# Design review: a nanobody against a Bola-like protein

The target is a fungal Bola-like protein, possibly a single domain of it, and the binder is a nanobody. Residues are numbered sequentially along each chain shown.

Target sequence: MRLLSRRAVLLRAAPRPSLPRPSSALQPPEHLNSAEADIFATLSSGLTPTALEVQDISGGCGSMYALSVTSEKFRGLSTVKRHRLVNEVLKGRVEKWHGLQVRCYLPEGK

Starting nanobody: QVQLVESGGGLVQPGRSLRLSCAASGYNLGNAIVAWYRQAPGKQRELVASISPSGSTLYADSVKGRFTISRDNGKNTVYLQMNSLKPEDTAVYYCNVLNSPYWGQGTQVTVSS

Predicted complex (target, then binder):
């Protein structure tokens, strides 16, 4: 009969983790300098990327950066509009830079 | 504790208009990029429109010229005016604060004869 099991299996199981904790909060690489780490944190917060690379390409001067951002938040946007969204997330920082190279992808590589 | 509440969805005929609202509590929407996303049945969620703290707007090509995003900071509310609605606009519409993980519950829009 009456196994508590049917109901108990179902509802006691897990009120909490229904899916694995996504590593949606990427850990910044150890090699990032403080400015790169700030940019990494800003983009991680604003775009919840599944992959993110940040590199000062000005020889450490903090004036030129190369970014590679993979995020579901780009879905529905053309490449130009993805770049505009990244620039809006970086507003207040990007205006001080002399150059920026950005590549924006969806998780499936597009 | 941050909460976002979408409202204004409904069933309308093609060619009609709806205005969606995203009201926030516990967070000042004027300091954030706020976006509307939509998810149609069997499709992935996609960005529809966004508005920045400075008022700069961005639209997906599929809605440009028909939809307008705006913000009323006094009411801490972001709006999506949807004109010339088409059956392809049928979806659940979500509000999102893009600089953080905050999402609304969604509001259903159905465009059908």
């Amino acid at each position: 009969m009456r196994l508590l099991s049917r109901r108990a299996v179902l509802l006691r199981a897990a009120p909490r983790p229904s899916l694995p904790r996504p590593s949606s909060a990427l850990q910044p690489p150890e090699h990032l300098n403080s400015a790169e780490a700030d940019i990494f944190a800003t983009l991680s917060s604003g775009l919840t990327p599944t992959a993110l690379e940040v590199q000062d390409i000005s020889g450490g001067c903090g004036s030129m950066y190369a970014l590679s951002v993979t995020s579901e938040k780009f879905r529905g946007l053309s490449t130009v509009k993805r770049h505009r969204l990244v620039n809006e997330v970086l507003k207040g920082r990007v205006e001080k830079w002399h150059g920026l190279q950005v590549r924006c992808y969806l998780p499936e590589g597009k | 504790q941050v909460q976002l509440v979408e409202s204004g969805g409904g069933l309308v005929q093609p060619g009609r208009s709806l205005r969606l609202s995203c009201a926030a509590s516990g967070y000042n929407l004027g300091n954030a990029i706020v976006a509307w996303y939509r998810q149609a049945p069997g499709k992935q969620r996609e960005l529809v429109a966004s508005i920045s703290p400075s008022g700069s707007t961005l639209y997906a090509d599929s809605v440009k010229g028909r939809f307008t995003i705006s913000r009323d900071n006094g009411k801490n509310t972001v709006y999506l005016q949807m004109n010339s609605l088409k059956p392809e606009d049928t979806a659940v519409y979500y509000c999102n604060v893009l600089n953080s993980p905050y999402w609304g519950q969604g509001t259903q829009v159905t465009v059908s004869s």

Every structure and every effect on binding described here was computed, and none was measured.

## Step 1: Ile33 to Val

The mutation replaced Ile33, in the first binding loop (CDR1), with valine. The variant was a far poorer predicted binder than the starting design, which remained the current lead. In that lead, the binder's Ile33 packed against Glu88 and Val89 of the target. With valine, the model found no placement it could trust, so there were no new contacts to compare. Valine is also greasy but slightly smaller, so it may have filled the space less well, though so large a drop is more than the contacts explain.

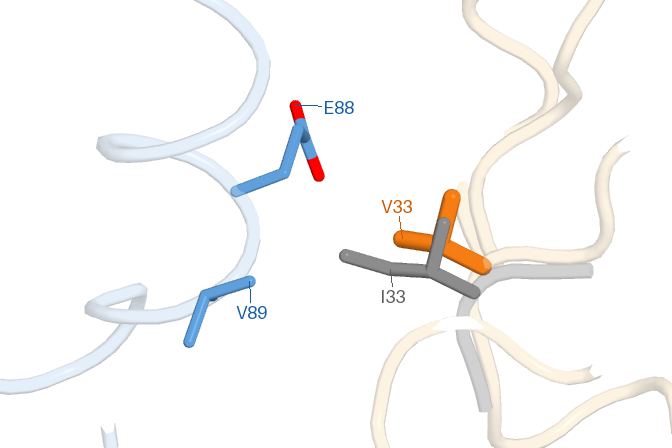
Ile33 to Val, with the old side chain in gray, the new one in orange and the target's Glu88 and Val89 in blue. These views use one predicted model apiece and draw its polar contacts as dashes; the description keeps to bonds found in a majority of the models.

## Step 2: Ile33 to Ala

The same CDR1 position was changed to alanine, again from the starting design. This variant scored far below the current lead, which did not change. Ile33 of the binder had been covering the target's Glu88 and Val89, and alanine keeps only a stub of that side chain. The likely cost was lost hydrophobic contact, although no reliable pose emerged to show it directly.

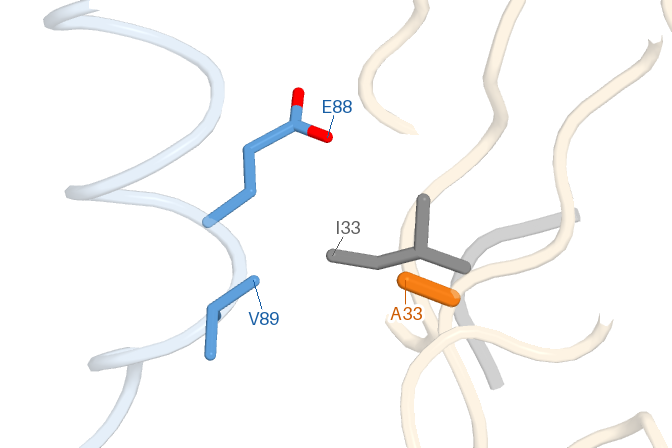
Ile33 to Ala in the binder, beside Glu88 and Val89 of the target.

## Step 3: Leu58 to Tyr and Tyr59 to Glu

Two neighbors in the second binding loop (CDR2) were changed together: Leu58 to Tyr and Tyr59 to Glu. The pair was computed to be strongly unfavorable, and the current lead stayed in place. Before the change, the binder's Leu58 packed on Leu77, Lys81 and Arg84 of the target, while Tyr59 made a hydrogen bond to Lys81 through its backbone. Neither contact could be traced in the variant, whose pose was uncertain. Tyrosine is bulkier and more polar than leucine, which may have hurt at position 58, but the two mutations came together and their effects cannot be separated.

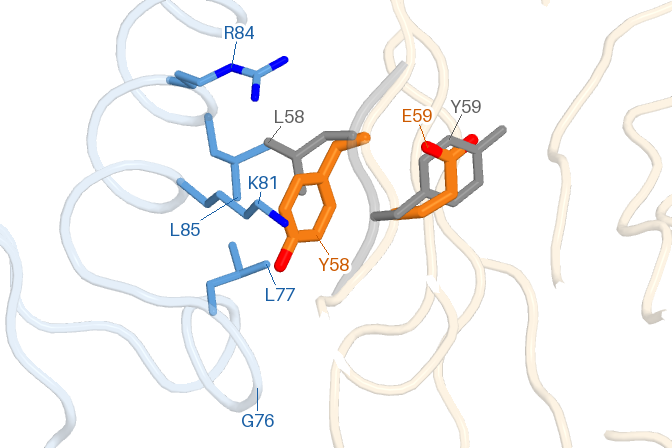
Leu58 to Tyr and Tyr59 to Glu, laid onto the earlier design's pose, near the target's Gly76, Leu77, Lys81, Arg84 and Leu85.

## Step 4: Leu98 to Pro

Leu98, in the third binding loop (CDR3), became proline. By the model, the variant was much less likely to bind, and the current lead was kept. The binder's Leu98 had done two jobs: its backbone hydrogen-bonded to the target's Lys73, and its side chain packed on Lys73 and Leu85. Proline is smaller and has a rigid ring, so it may have disturbed both, but the model gave no dependable arrangement in which to check.

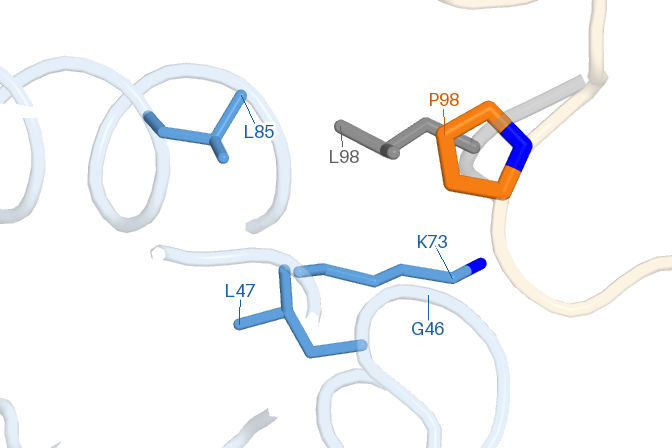
Leu98 to Pro, laid onto the earlier design's pose, with Gly46, Leu47, Lys73 and Leu85 of the target.

## Step 5: Leu98 to Ile

At the same CDR3 position, leucine was exchanged for isoleucine. The modelled interface deteriorated sharply, leaving the current lead as it was. Leucine and isoleucine are equally large and similarly greasy, differing only in where the side chain branches. The old contacts with the target's Lys73 and Leu85 therefore do not explain so heavy a loss. It may be that this spot is sensitive to side-chain shape, but with no settled pose for the variant, that is only a suggestion.

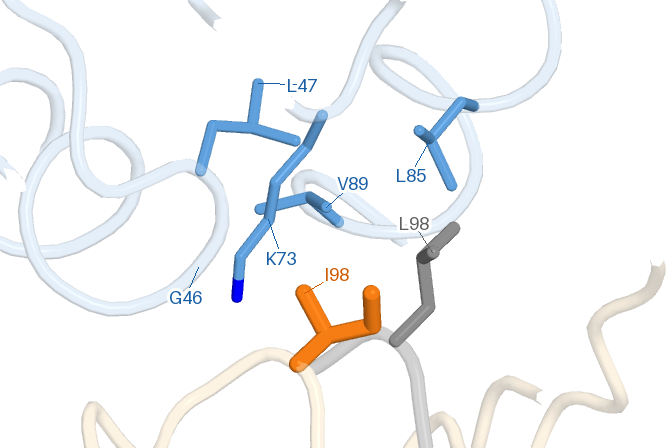
Leu98 to Ile in the binder, near the target's Gly46, Leu47, Lys73, Leu85 and Val89.

## Step 6: Asn28 to Thr and Pro53 to Ile

This step joined Asn28 to Thr in CDR1 with Pro53 to Ile in CDR2. The double variant ranked far below the current lead as a predicted binder and was not carried forward. Neither original residue had a lasting contact with the target, and the variant's own placement was unclear. The contacts offer no explanation, and nothing here shows which mutation mattered.

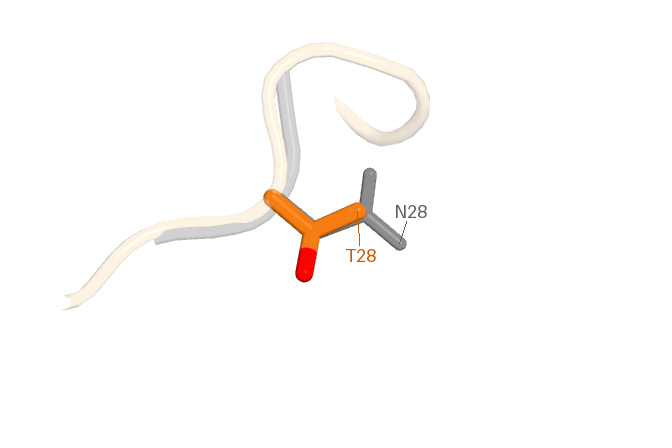
Asn28 to Thr, laid onto the earlier design's pose, with no target residue close enough to be drawn.

## Step 7: Ile33 to Tyr

Ile33 in CDR1 was now replaced with tyrosine, a larger side chain. The result was a much poorer predicted binder, and the current lead still carried isoleucine. That isoleucine packed on Glu88 and Val89 of the target. Tyrosine brings an aromatic ring and a polar hydroxyl, and its extra bulk may not have been accommodated. The model could not place this variant with confidence either.

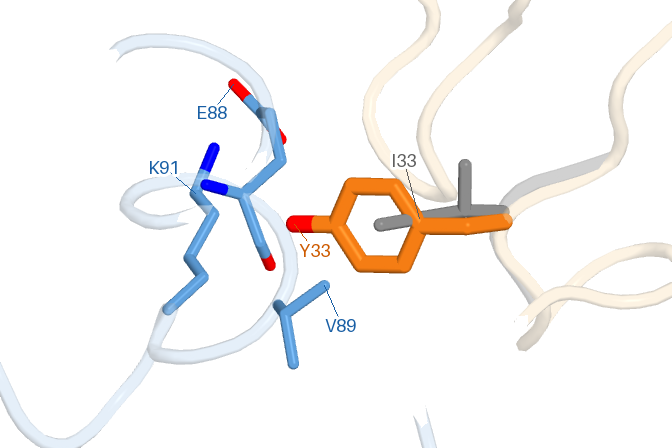
Ile33 to Tyr, laid onto the earlier design's pose, beside Glu88, Val89 and Lys91 of the target.

## Step 8: Leu58 to Lys

In CDR2, Leu58 was changed to lysine. The mutation was computed to be highly unfavorable, and the current lead was retained. The binder's Leu58 sat against Leu77, Lys81 and Arg84 of the target, two of which are positively charged. A lysine there adds a third positive charge, so repulsion is a probable reason, even though the variant had no trustworthy pose.

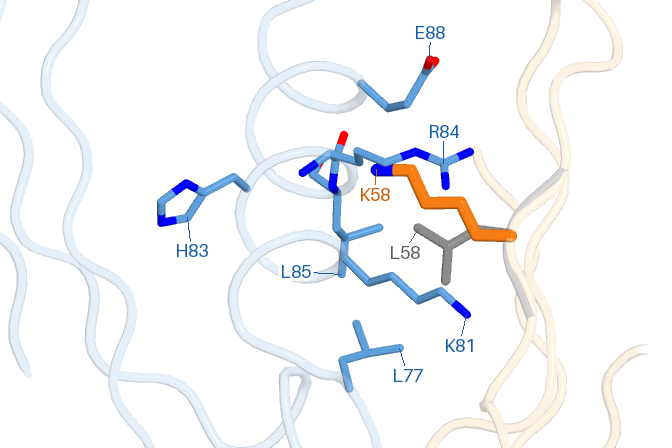
Leu58 to Lys, laid onto the earlier design's pose, around the target's Leu77, Lys81, His83, Arg84, Leu85 and Glu88.

## Step 9: Ser100 to Asp

Ser100 in CDR3 became aspartate. The variant scored far below the current lead, which went forward unchanged. The original serine had only marginal contact with the target's Ser45 and Lys73. A negative charge near Lys73 might have looked attractive on paper, but the model did not reward it. The contacts do not say why, and the variant's position on the target was left unresolved.

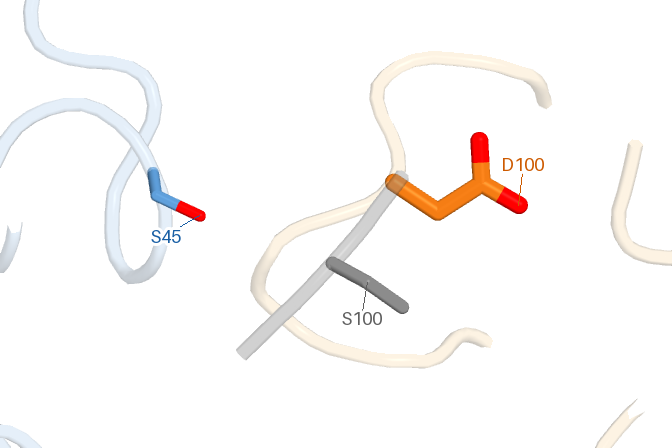
Ser100 to Asp in the binder, near Ser45 of the target.

## Step 10: Leu98 to Thr

Leu98 in CDR3 was changed to threonine. By the model, binding became much less likely, so leucine stayed in the current lead. Here the binder's leucine packed on the target's Lys73 and Leu85, besides its backbone hydrogen bond to Lys73. Threonine is smaller and more polar, and probably gave a weaker hydrophobic contact. No convincing pose was available to confirm this.

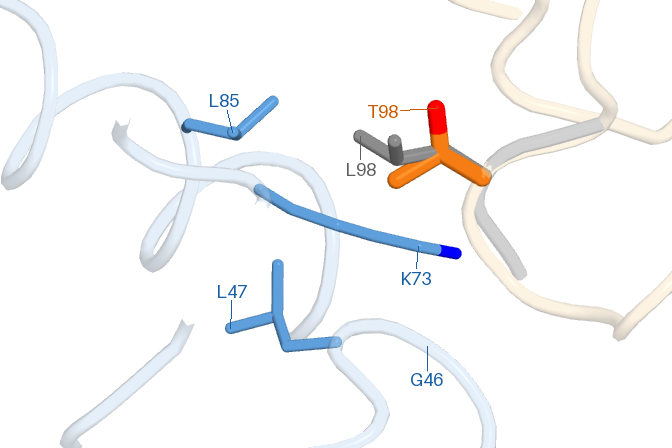
Leu98 to Thr, laid onto the earlier design's pose, with the target's Gly46, Leu47, Lys73 and Leu85.

## Step 11: Asn99 to Gln

The next mutation turned Asn99, in CDR3, into glutamine. The variant was a better predicted binder and became the current lead, carrying Gln99 forward. Asn99 had only grazed the target's Ser45 and Gly46, whereas Gln99 packed properly on Ser45. Glutamine has the same amide group on a longer side chain, and that extra reach probably accounts for the fuller contact.

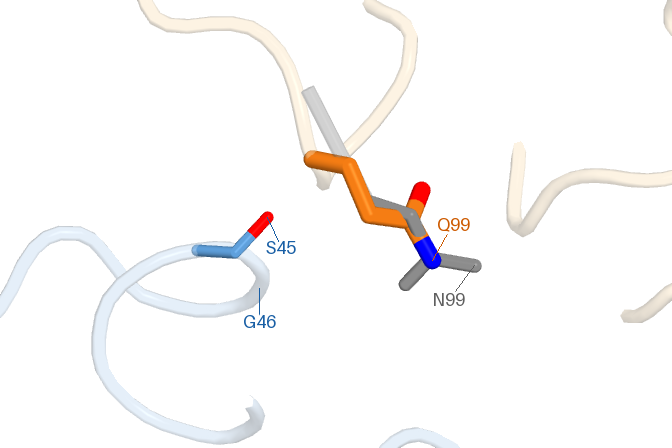
Asn99 to Gln, with the old binder laid onto the new pose, beside Ser45 and Gly46 of the target.

## Step 12: Leu58 to Ile

With Gln99 in place, Leu58 in CDR2 was changed to isoleucine. The modelled interface improved, and the current lead now held both Ile58 and Gln99. In the preceding design, the binder's Leu58 packed on Leu77, Lys81, Arg84 and Leu85 of the target. Ile58 kept the last three and gave up Leu77. The gain therefore did not come from touching more residues. A better fit of the differently branched side chain is possible, but the contacts do not prove it.

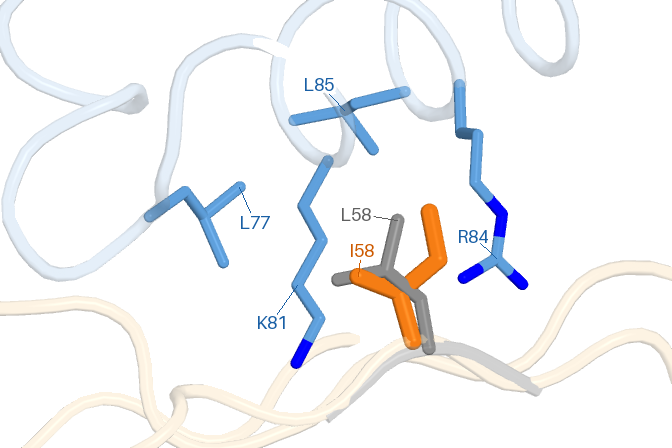
Leu58 to Ile in the binder, near the target's Leu77, Lys81, Arg84 and Leu85.

## Step 13: Ala32 to Val and Tyr59 to His

Two mutations were made at once: Ala32 to Val in CDR1 and Tyr59 to His in CDR2. Together they scored above the current lead, and both were carried forward. Residue 32 had no steady contact with the target before or after. Residue 59 kept its backbone hydrogen bond to the target's Lys81, which does not depend directly on the side chain. The visible gain lay elsewhere, where the binder's Gln99 now hydrogen-bonded to the target's Ser45. How the mutations led to this is unclear, and neither can be given the credit alone.

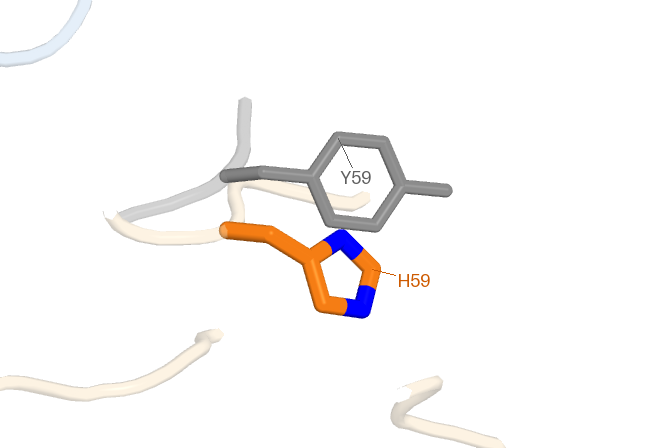
Tyr59 to His in the binder, with no target residue close enough to be drawn.

## Step 14: Ile58 to His

Ile58, introduced two steps earlier, was replaced with histidine. This made a far poorer predicted binder, and isoleucine remained. The binder's Ile58 had packed on Lys81, Arg84 and Leu85 of the target. Histidine is more polar and can carry a positive charge, which probably suits a spot beside lysine and arginine badly. Its pose, too, was not well defined.

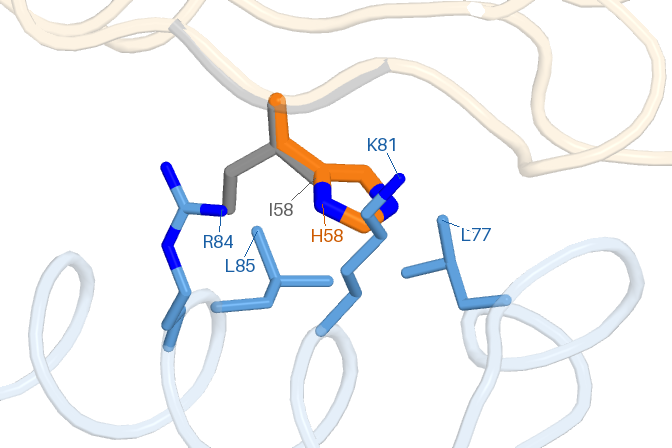
Ile58 to His, laid onto the earlier design's pose, with Leu77, Lys81, Arg84 and Leu85 of the target.

## Step 15: Leu98 to Tyr and Tyr102 to Glu

This CDR3 pair combined Leu98 to Tyr with Tyr102 to Glu. It was computed to be strongly unfavorable, and the current lead was unaltered. In that lead, the binder's Leu98 packed on the target's Lys73 and hydrogen-bonded to it through the backbone, while Tyr102 had no steady target contact. Tyrosine's added bulk may have been a problem at position 98, but the shared change at 102 prevents a firm assignment, and the model offered no secure pose.

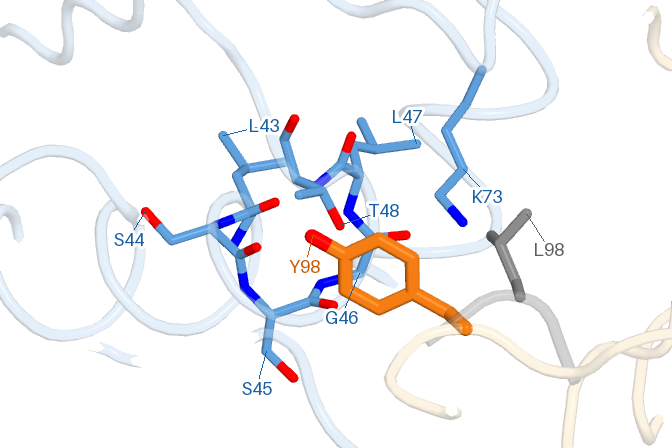
Leu98 to Tyr, laid onto the earlier design's pose, around the target's Leu43, Ser44, Ser45, Gly46, Leu47, Thr48 and Lys73.

## Step 16: Ile58 to Phe

Phenylalanine took the place of Ile58 in CDR2. The variant was much less likely to bind, by the model, and Ile58 was kept. Phenylalanine is hydrophobic, so greasiness alone was evidently not enough beside the target's Lys81, Arg84 and Leu85. Its large, flat ring may have been too big for the space isoleucine occupied, although the variant could not be placed reliably.

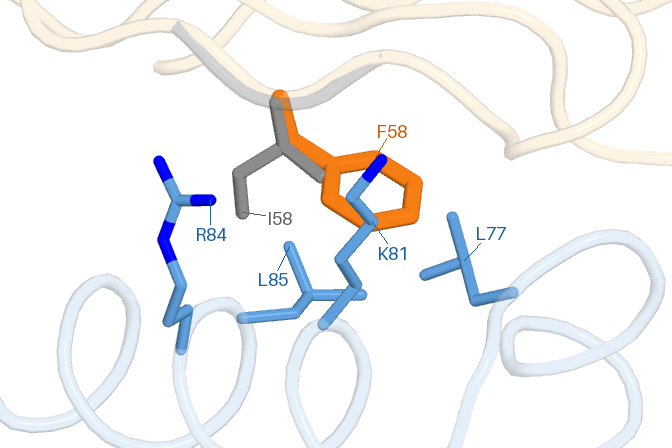
Ile58 to Phe, laid onto the earlier design's pose, near Leu77, Lys81, Arg84 and Leu85 of the target.

## Step 17: Leu98 to Pro

Proline was tried again at position 98, this time in the improved design. Once more the predicted binding fell far below the current lead, so Leu98 stayed. The binder's leucine still had its backbone hydrogen bond to the target's Lys73 and its packing on that residue. As before, proline's smaller, rigid ring is a plausible cause, and the outcome was the same despite the mutations gained in between.

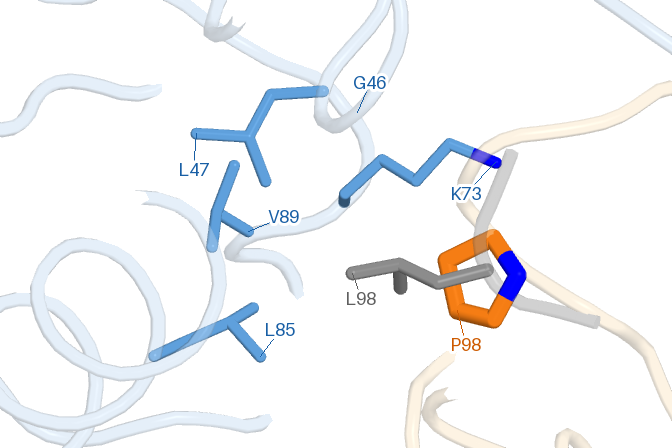
Leu98 to Pro, laid onto the earlier design's pose, with the target's Gly46, Leu47, Lys73, Leu85 and Val89.

## The final design

The best design was the one reached at step 13. It carries Ala32 to Val, Leu58 to Ile, Tyr59 to His and Asn99 to Gln, and is a far better predicted binder than the starting nanobody.

Final nanobody: QVQLVESGGGLVQPGRSLRLSCAASGYNLGNVIVAWYRQAPGKQRELVASISPSGSTIHADSVKGRFTISRDNGKNTVYLQMNSLKPEDTAVYYCNVLQSPYWGQGTQVTVSS

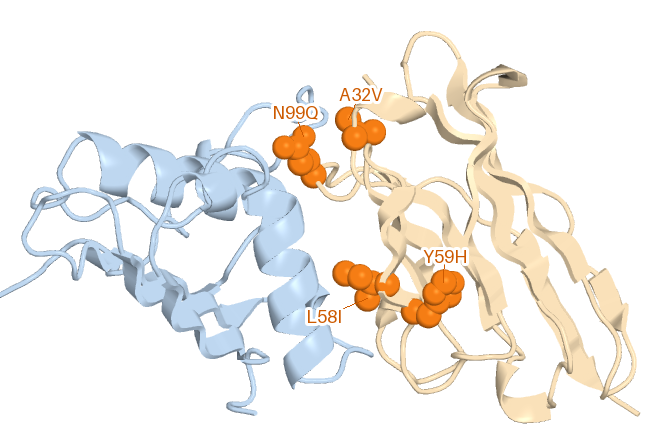
The whole final complex, with the target in pale blue, the binder in pale orange and the side chains that differ from the start as orange spheres.

## What this target wants from a binder

The predictions favor a compact, branched hydrophobic side chain at binder position 58, against the target's Lys81, Arg84 and Leu85. Isoleucine scored above leucine, while lysine, histidine and phenylalanine all fell far behind. Tyrosine did too, though only alongside a second mutation. Positive charge and aromatic bulk are best avoided there.

Position 33 favors isoleucine, facing Glu88 and Val89 of the target: valine, alanine and tyrosine were all much worse. Position 98 favors leucine beside Lys73. Proline, isoleucine and threonine failed to match it in the model, as did tyrosine in a paired change. At position 99, glutamine's longer polar side chain is favored for reaching Ser45.

Position 59 touches Lys81 through its backbone. Histidine was tolerated there together with Val32, and glutamate fared badly together with Tyr58, so the side chain's own role remains open. Aspartate at position 100 is disfavored, and the paired change at 28 and 53 is a warning that residues without target contacts can still matter.

The rest of the modelled interface was never varied, so it is a pattern to preserve, not a tested rule. The binder's Asp61 forms a salt bridge with Lys81, Gln44 and Glu46 meet Arg75, Leu47 packs on Leu77, and Ser52 and Ser56 hydrogen-bond to Glu88. Overall, the predictions favor acidic or polar groups facing the target's basic residues, with closely fitted hydrophobic side chains between them.